The target was DNA polymerase III subunit chi.

Target sequence: MAVNNEKTKVDFYILSGGDESGYMRYTCRLTEKAYKLKHRIYIHVDNDVKAQQFDELLWTFSQGSFIPHERLNNGMPQSPVVIGYNDTAPEGYGLLINLSKVIPDFYDKFARVAEVVADEDTLRQTSREHFRFYREQGLTPNIHQISL

Starting minibinder sequence: MSEVERKAIEYLKKNGADIYVELLKKLRKYVKDDETFEDWAKLAAREAENPEFYRKFLKQLDIKGIIKLK

In silico complex, binder last:
Amino acid sequence: MAVNNEKTKVDFYILSGGDESGYMRYTCRLTEKAYKLKHRIYIHVDNDVKAQQFDELLWTFSQGSFIPHERLNNGMPQSPVVIGYNDTAPEGYGLLINLSKVIPDFYDKFARVAEVVADEDTLRQTSREHFRFYREQGLTPNIHQISL
Amino acid sequence: MSEVERKAIEYLKKNGADIYVELLKKLRKYVKDDETFEDWAKLAAREAENPEFYRKFLKQLDIKGIIKLK
């Protein structure tokens, strides 16, 4: 039974000056900060390949980082950070970090959403579509401009 | 041995996860953040008899240089 009816808070992290690997590394740093603030985090990516890449990067992006994490599979996840690409979400996670070109339908089951988007010509359209979508849902995203 | 480490080891033993005690001790030397260390203890206890988790944990410690797999 869904019992939470508070509105989702949305933050946009608009990244410029980097490439996809830079965006993933920035997201790793964001994940680490959120984890140390005691969030339970679901990271949504485009596909299986991206999920594997992010899973591996989260282990290696920093020598001192030991964030427990796992990929979403058929079982119930145990880690404070979970990475997936499907249209399902794990229970008990309060922060969604979206790296996907698609906003997952379950976004509103999370107390907070962080959209990590590129400020590049070919990707700027997707960023605007995501922003418009949240506004159409009655939400007011906070904007963070990040230079990589 | 710190209080956090002692409590984590006791927690592992209570949950039948003795296999992870030595690995957790090695991890403590590199993970100084108490909350991260405690999360590893909880995860290890919940996965006490999961061979896939055990192998993944060892692999990550090897990648980080904490242990060496042969």

All structures and binding effects described here were predicted computationally, not measured.

The first candidate carried serine in place of binder Glu49, a loop residue with no steady target contact. Predicted binding was essentially unchanged. Serine made no steady contact either, which probably explained the indifference, and the starting design remained the parent.

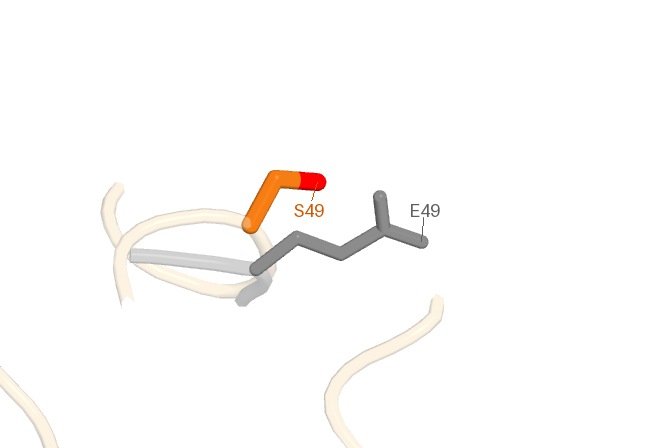
Serine (orange) in place of Glu49 (gray), with the old binder laid onto the new pose and no target residue (blue elsewhere) near enough to draw. Each close-up shows one of several predicted models, with close polar atoms joined by dashes; the text counts only contacts that most of the models share.

Asparagine was tried in place of Leu27, which lay in helix 2 against target Phe66. This binder was predicted to stick less well than the parent. It could not be placed reliably on the target, but a polar amide would be a poor partner for an aromatic ring.

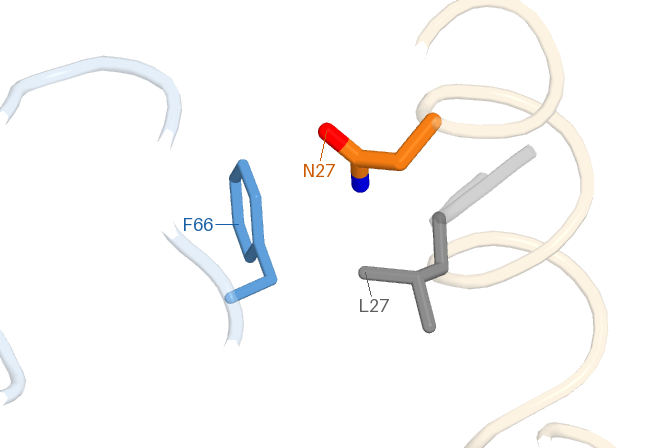
Asparagine in place of Leu27, overlaid on the parent's pose beside target Phe66.

The next candidate had glutamine in place of Trp40, a helix 3 residue that rested against target Trp59 and Pro68 and hydrogen-bonded to the Phe66 backbone. The variant was predicted to bind worse. Its pose was uncertain; glutamine can donate a hydrogen bond but presumably could not replace the broad indole surface.

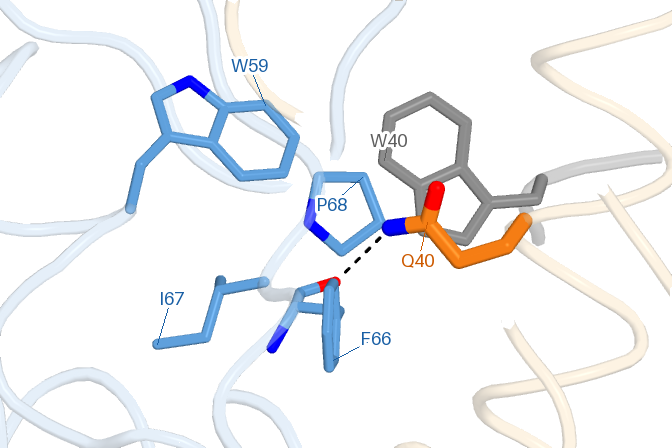
Glutamine in place of Trp40, with target Trp59, Phe66, Ile67 and Pro68.

Alanine was put in place of Glu35, which formed a salt bridge from helix 3 to target Lys38. Computed binding was reduced. No dependable complex emerged, although loss of the charge pair was a plausible cause.

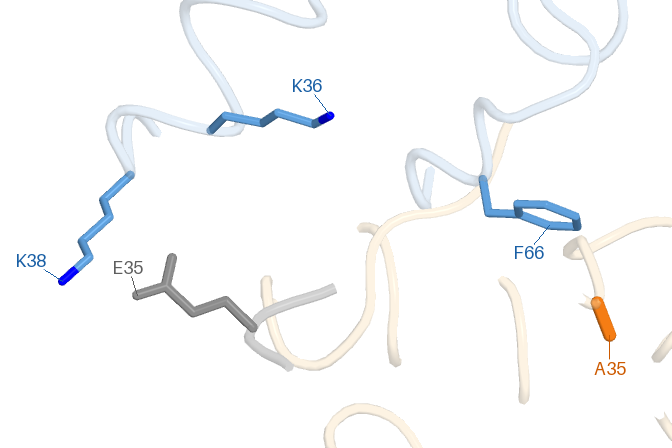
Alanine in place of Glu35, overlaid on the parent's pose near target Lys36, Lys38 and Phe66.

Tyrosine in place of Glu35, the partner of target Lys38, was combined with isoleucine in place of Leu43, which grazed target Ser79. This binder was expected to hold the target less well than the parent. Its placement was unresolved, and the cost could not be assigned to either substitution.

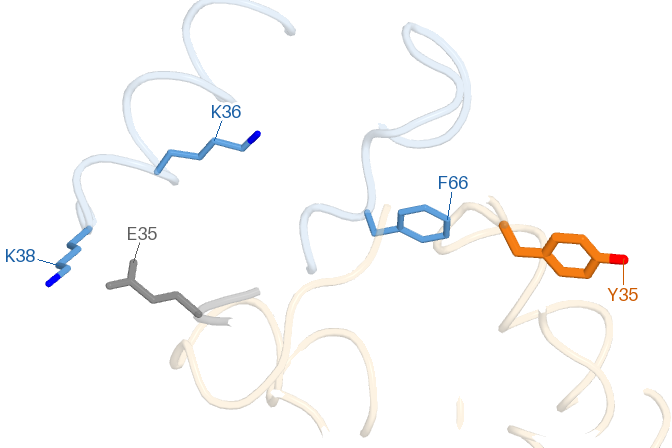
Tyrosine in place of Glu35, overlaid on the parent's pose near target Lys36, Lys38 and Phe66.

Another candidate paired glutamine in place of the salt-bridging Glu35 with isoleucine in place of Lys64. From helix 4, that lysine hydrogen-bonded to the target backbone at Trp59, Ser62 and Ser65 and lay against Trp59 and Phe66. The variant was predicted to bind about equally and was not retained. Gln35 only brushed target Tyr35 and Lys38, and Ile64 scarcely reached target Gln63. Binder Ile66 lost target Phe66, but binder Tyr30 gained packing and a backbone hydrogen bond with target Gly64, and binder Phe53 met target Trp59. Gains and losses may have cancelled.

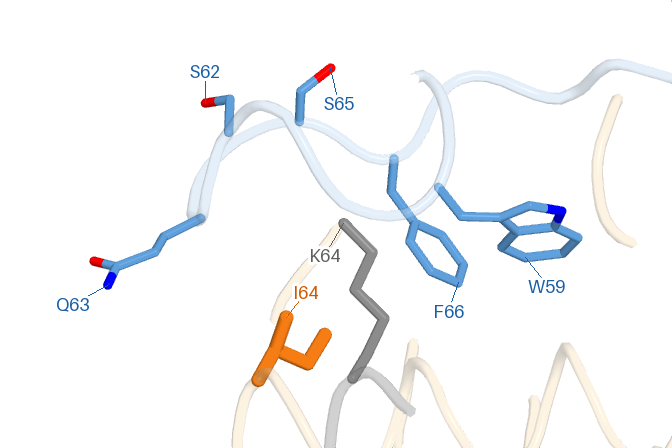
Isoleucine in place of Lys64, with target Trp59, Ser62, Gln63, Ser65 and Phe66.

Asparagine was introduced in place of Leu43, the helix 3 residue at the edge of target Ser79. Modelled binding fell. No trustworthy pose was obtained, and so slight an original contact did not explain the loss.

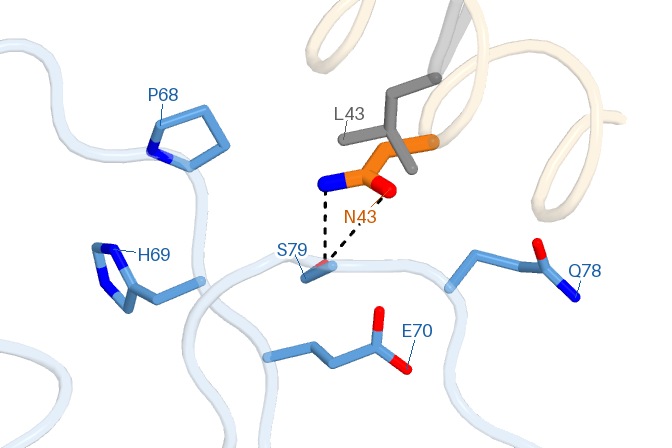
Asparagine in place of Leu43, with target Pro68, His69, Glu70, Gln78 and Ser79.

Leucine in place of Ile63, which lightly touched target Thr60, accompanied glutamine in place of Lys64, the donor to the target backbone. This binder was predicted to stick about as well as the parent, which was kept. Although the pose was uncertain, the result suggested that the lysine was dispensable.

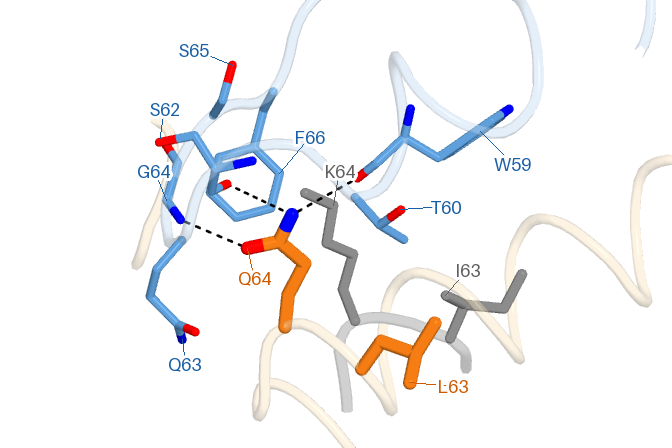
Leucine and glutamine in place of Ile63 and Lys64, with target Trp59, Thr60 and Ser62 through Phe66.

Isoleucine was then tried in place of Leu27, the neighbor of target Phe66. The variant bound about equally in the prediction and was not carried forward. Ile27 kept the contact, and binder Leu61 also met the ring. Unlike asparagine, isoleucine apparently preserved the nonpolar surface needed here.

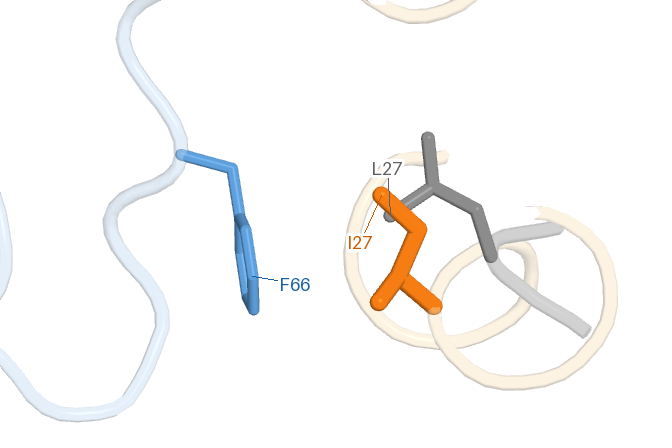
Isoleucine in place of Leu27, beside target Phe66.

Isoleucine in place of Leu27 was next joined by glutamine in place of Trp40, altering residues that together covered target Trp59, Phe66 and Pro68. Predicted binding was reduced. The complex was poorly defined, but the single substitutions pointed to the missing tryptophan as the cause.

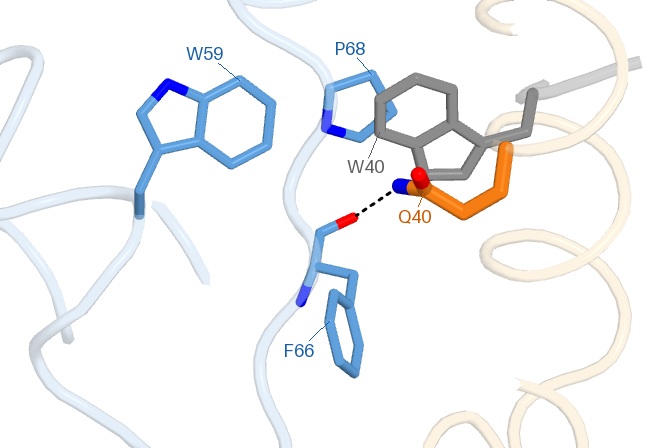
Glutamine in place of Trp40, with target Trp59, Phe66 and Pro68.

Methionine was put in place of Glu35, opposite target Lys38. This binder was computed to stick less well than the parent. No reliable pose resulted, but methionine's length evidently did not make up for the charge. Replacing Glu35 had been tolerated only with glutamine, where polarity or the accompanying substitution may have compensated.

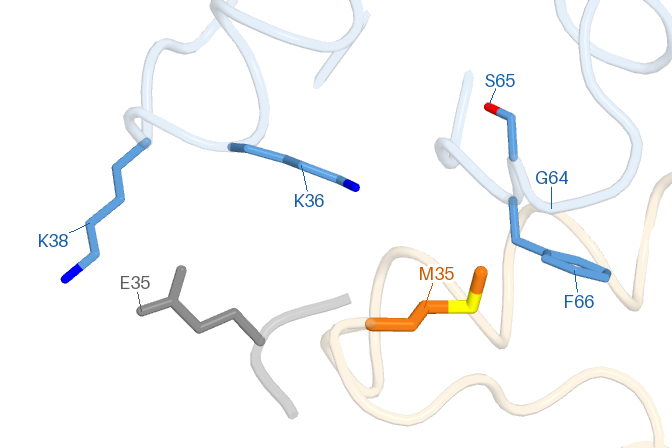
Methionine in place of Glu35, overlaid on the parent's pose near target Lys36, Lys38 and Gly64 through Phe66.

The following candidate carried isoleucine in place of Val31, a loop residue against target Phe66, and tyrosine in place of Asp39, which from helix 3 hydrogen-bonded to target Tyr35 and contacted Pro68. The variant was predicted to bind far better and became the parent. Ile31 stayed on target Phe66, Tyr39 spanned target Pro68 and Pro80, and binder Leu61 gained target Trp59. Aromatic rings pack well against prolines, and isoleucine adds nonpolar bulk, so either substitution or both could have produced the gain.

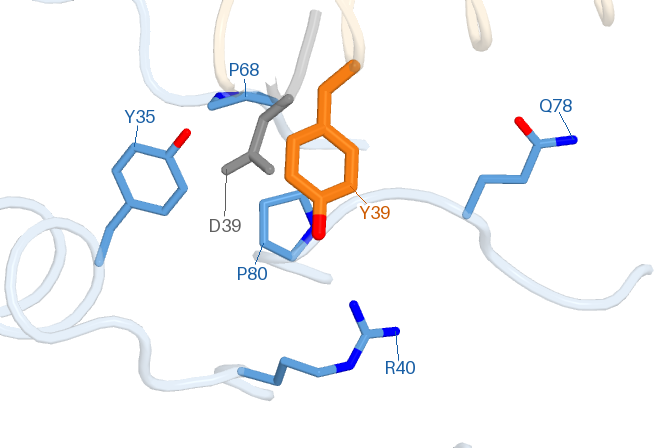
Tyrosine in place of Asp39, with target Tyr35, Arg40, Pro68, Gln78 and Pro80.

On this parent, alanine was tried in place of Lys64, which contacted target Trp59 and Phe66 and hydrogen-bonded to the backbone of target Trp59, Ser62, Gln63 and Ser65. Predicted binding improved, and the candidate became the new parent. Ala64 kept only the Phe66 contact. Binder Asp33 gained a salt bridge to target Lys38, while binder Trp40 and Leu43 settled against target Phe66 and Pro68, respectively. Binder Tyr30 and Thr36 left target Phe66, and binder Arg46 left target Gln78. The small side chain may have allowed a better fit and avoided the cost of partly burying a charge.

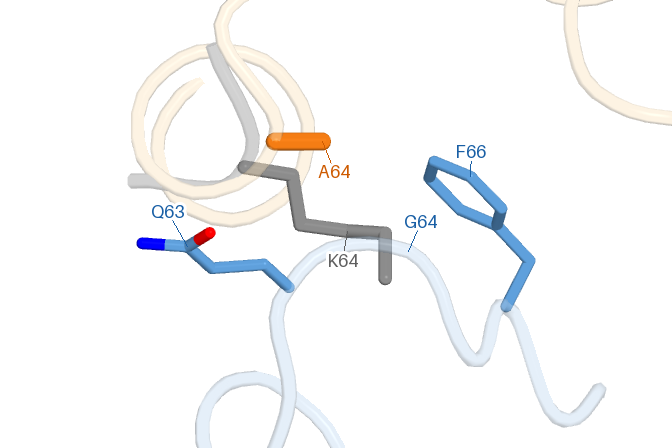
Alanine in place of Lys64, with the old binder laid onto the new pose near target Gln63, Gly64 and Phe66.

Leucine was introduced in place of Phe57, a helix 4 residue resting on target Trp59. This binder was expected to stick less well than the parent. Leu57 merely skimmed target Trp59 and Phe66, and binder Ile63 lost its packing against target Thr60. The larger, flat ring probably covered the tryptophan more effectively.

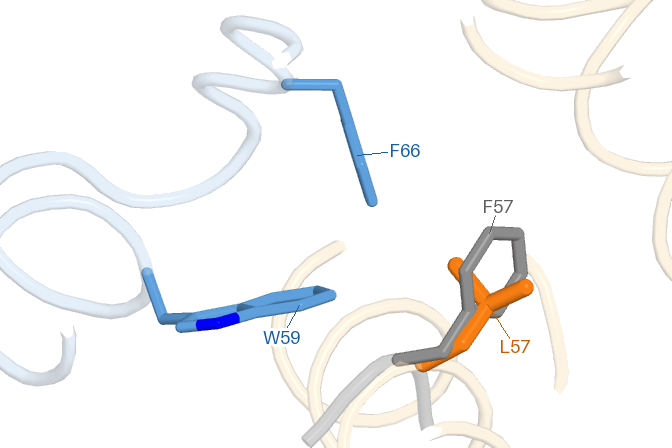
Leucine in place of Phe57, with target Trp59 and Phe66.

Alanine was tested in place of Leu61, which in this parent just reached target Phe66 from helix 4. The variant was predicted to bind worse. Ala61 made a similarly faint contact, and the backbone of binder Ile63 gained a hydrogen bond to target Gln63. These contacts did not explain the decline; leucine may have supported the binder's own packing.

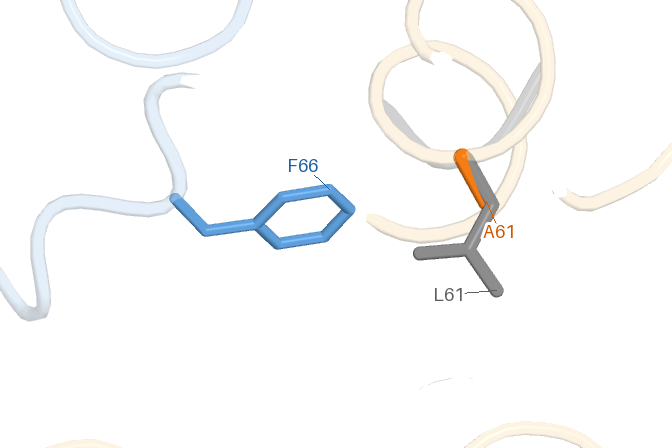
Alanine in place of Leu61, beside target Phe66.

Aspartate was put in place of Arg46, which formed a salt bridge from helix 3 to target Glu70. Computed binding was greatly reduced. Asp46 only grazed target Gln78, although the binder's Ile63 backbone again bonded to target Gln63. The charge reversal likely exchanged attraction to Glu70 for repulsion.

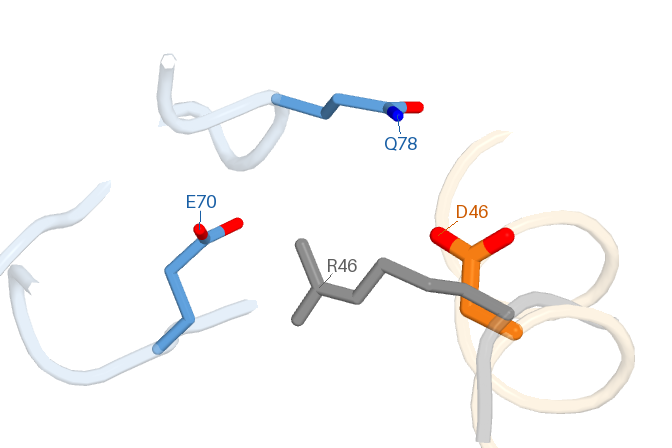
Aspartate in place of Arg46, with target Glu70 and Gln78.

Tyrosine was tried in place of Leu61, at the margin of target Phe66. This binder was predicted to stick far less well than the parent. Yet Tyr61 lay against Phe66, and the same Ile63 backbone bond appeared, so the contacts gave no explanation. Together with the alanine result, this suggested a space suited to a medium-sized nonpolar side chain.

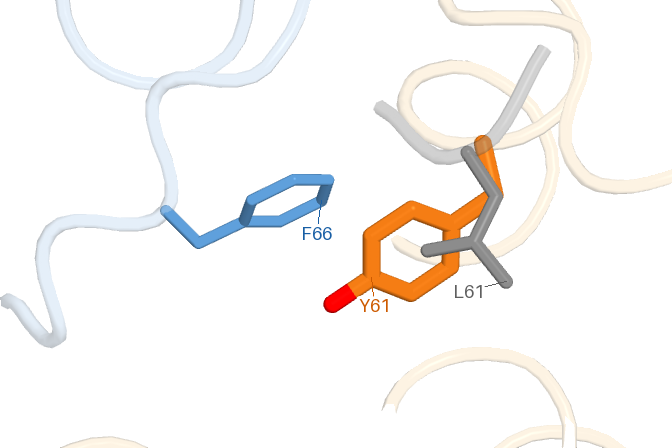
Tyrosine in place of Leu61, beside target Phe66.

Arginine in place of Trp40 was combined with leucine in place of Ile63. The tryptophan contacted target Trp59, Phe66, Ile67 and Pro68 and bonded to the Phe66 backbone; the isoleucine lay against target Thr60 and Gln63. The variant bound far worse in the prediction. Arg40 retained only Trp59 and Pro68, Leu63 scarcely reached its partners, and binder Leu43 lost target Pro68, although binder Glu52 no longer sat near the like-charged target Glu56. A charge on this nonpolar patch was probably costly, but neither substitution was tested alone.

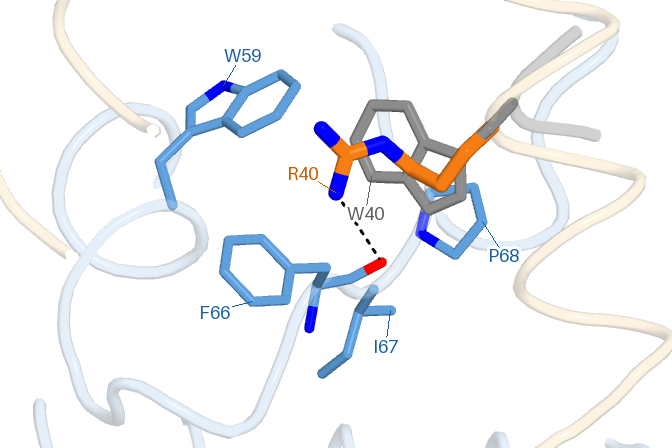
Arginine in place of Trp40, with target Trp59, Phe66, Ile67 and Pro68.

Glutamine in place of Trp40, on that same patch, was paired with lysine in place of Ala64, which touched target Phe66. Predicted binding dropped sharply. No credible pose was found, but earlier single substitutions had favored tryptophan and alanine at these positions, so both changes probably contributed.

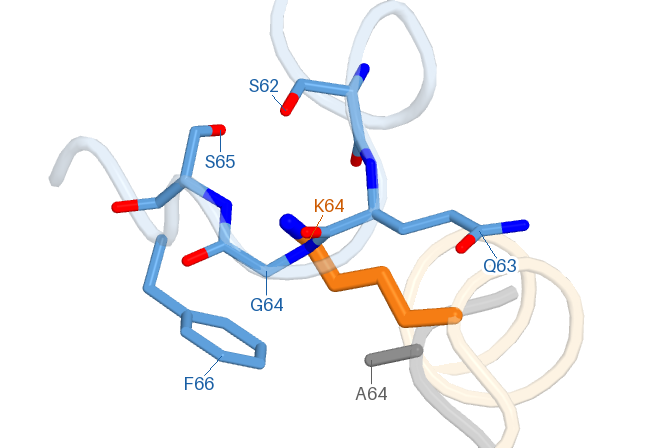
Lysine in place of Ala64, overlaid on the parent's pose near target Ser62 through Phe66.

The best design overall carried isoleucine in place of Val31, tyrosine in place of Asp39 and alanine in place of Lys64. It was predicted to bind far better than the starting design, with a confidently modelled interface.

Final sequence: MSEVERKAIEYLKKNGADIYVELLKKLRKYIKDDETFEYWAKLAAREAENPEFYRKFLKQLDIAGIIKLK

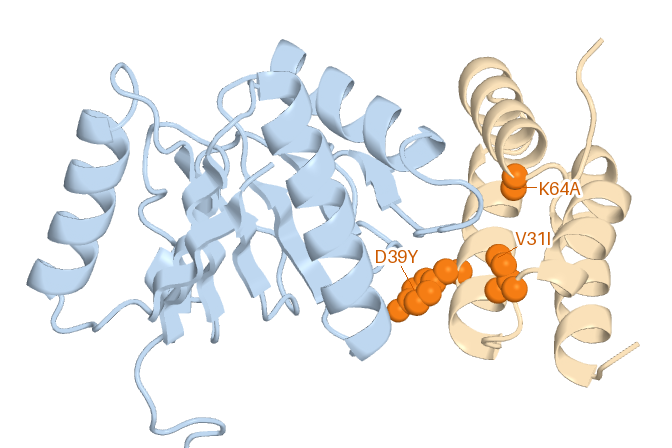
The final complex, with the target pale blue, the binder pale orange and the substituted side chains as orange spheres.

The predictions favored a binder that covered target Trp59, Phe66 and Pro68 with nonpolar side chains. Binder Trp40 was central, combining broad packing with a backbone hydrogen bond. Around it, the preferred binder had aliphatic residues at positions 27 and 31 against target Phe66, phenylalanine at 57 against target Trp59, leucines at 43 and 61, and a small alanine at 64. Tyrosine at 39, over target Pro68 and Pro80, was favored jointly with Ile31. Complementary charges completed the interface, with binder Asp33 and Glu35 facing target Lys38 and binder Arg46 facing target Glu70. The predictions disfavored polar or charged replacements on the nonpolar patch, nonpolar residues at binder position 35, an acid at 46, and either shrinking or enlarging Leu61.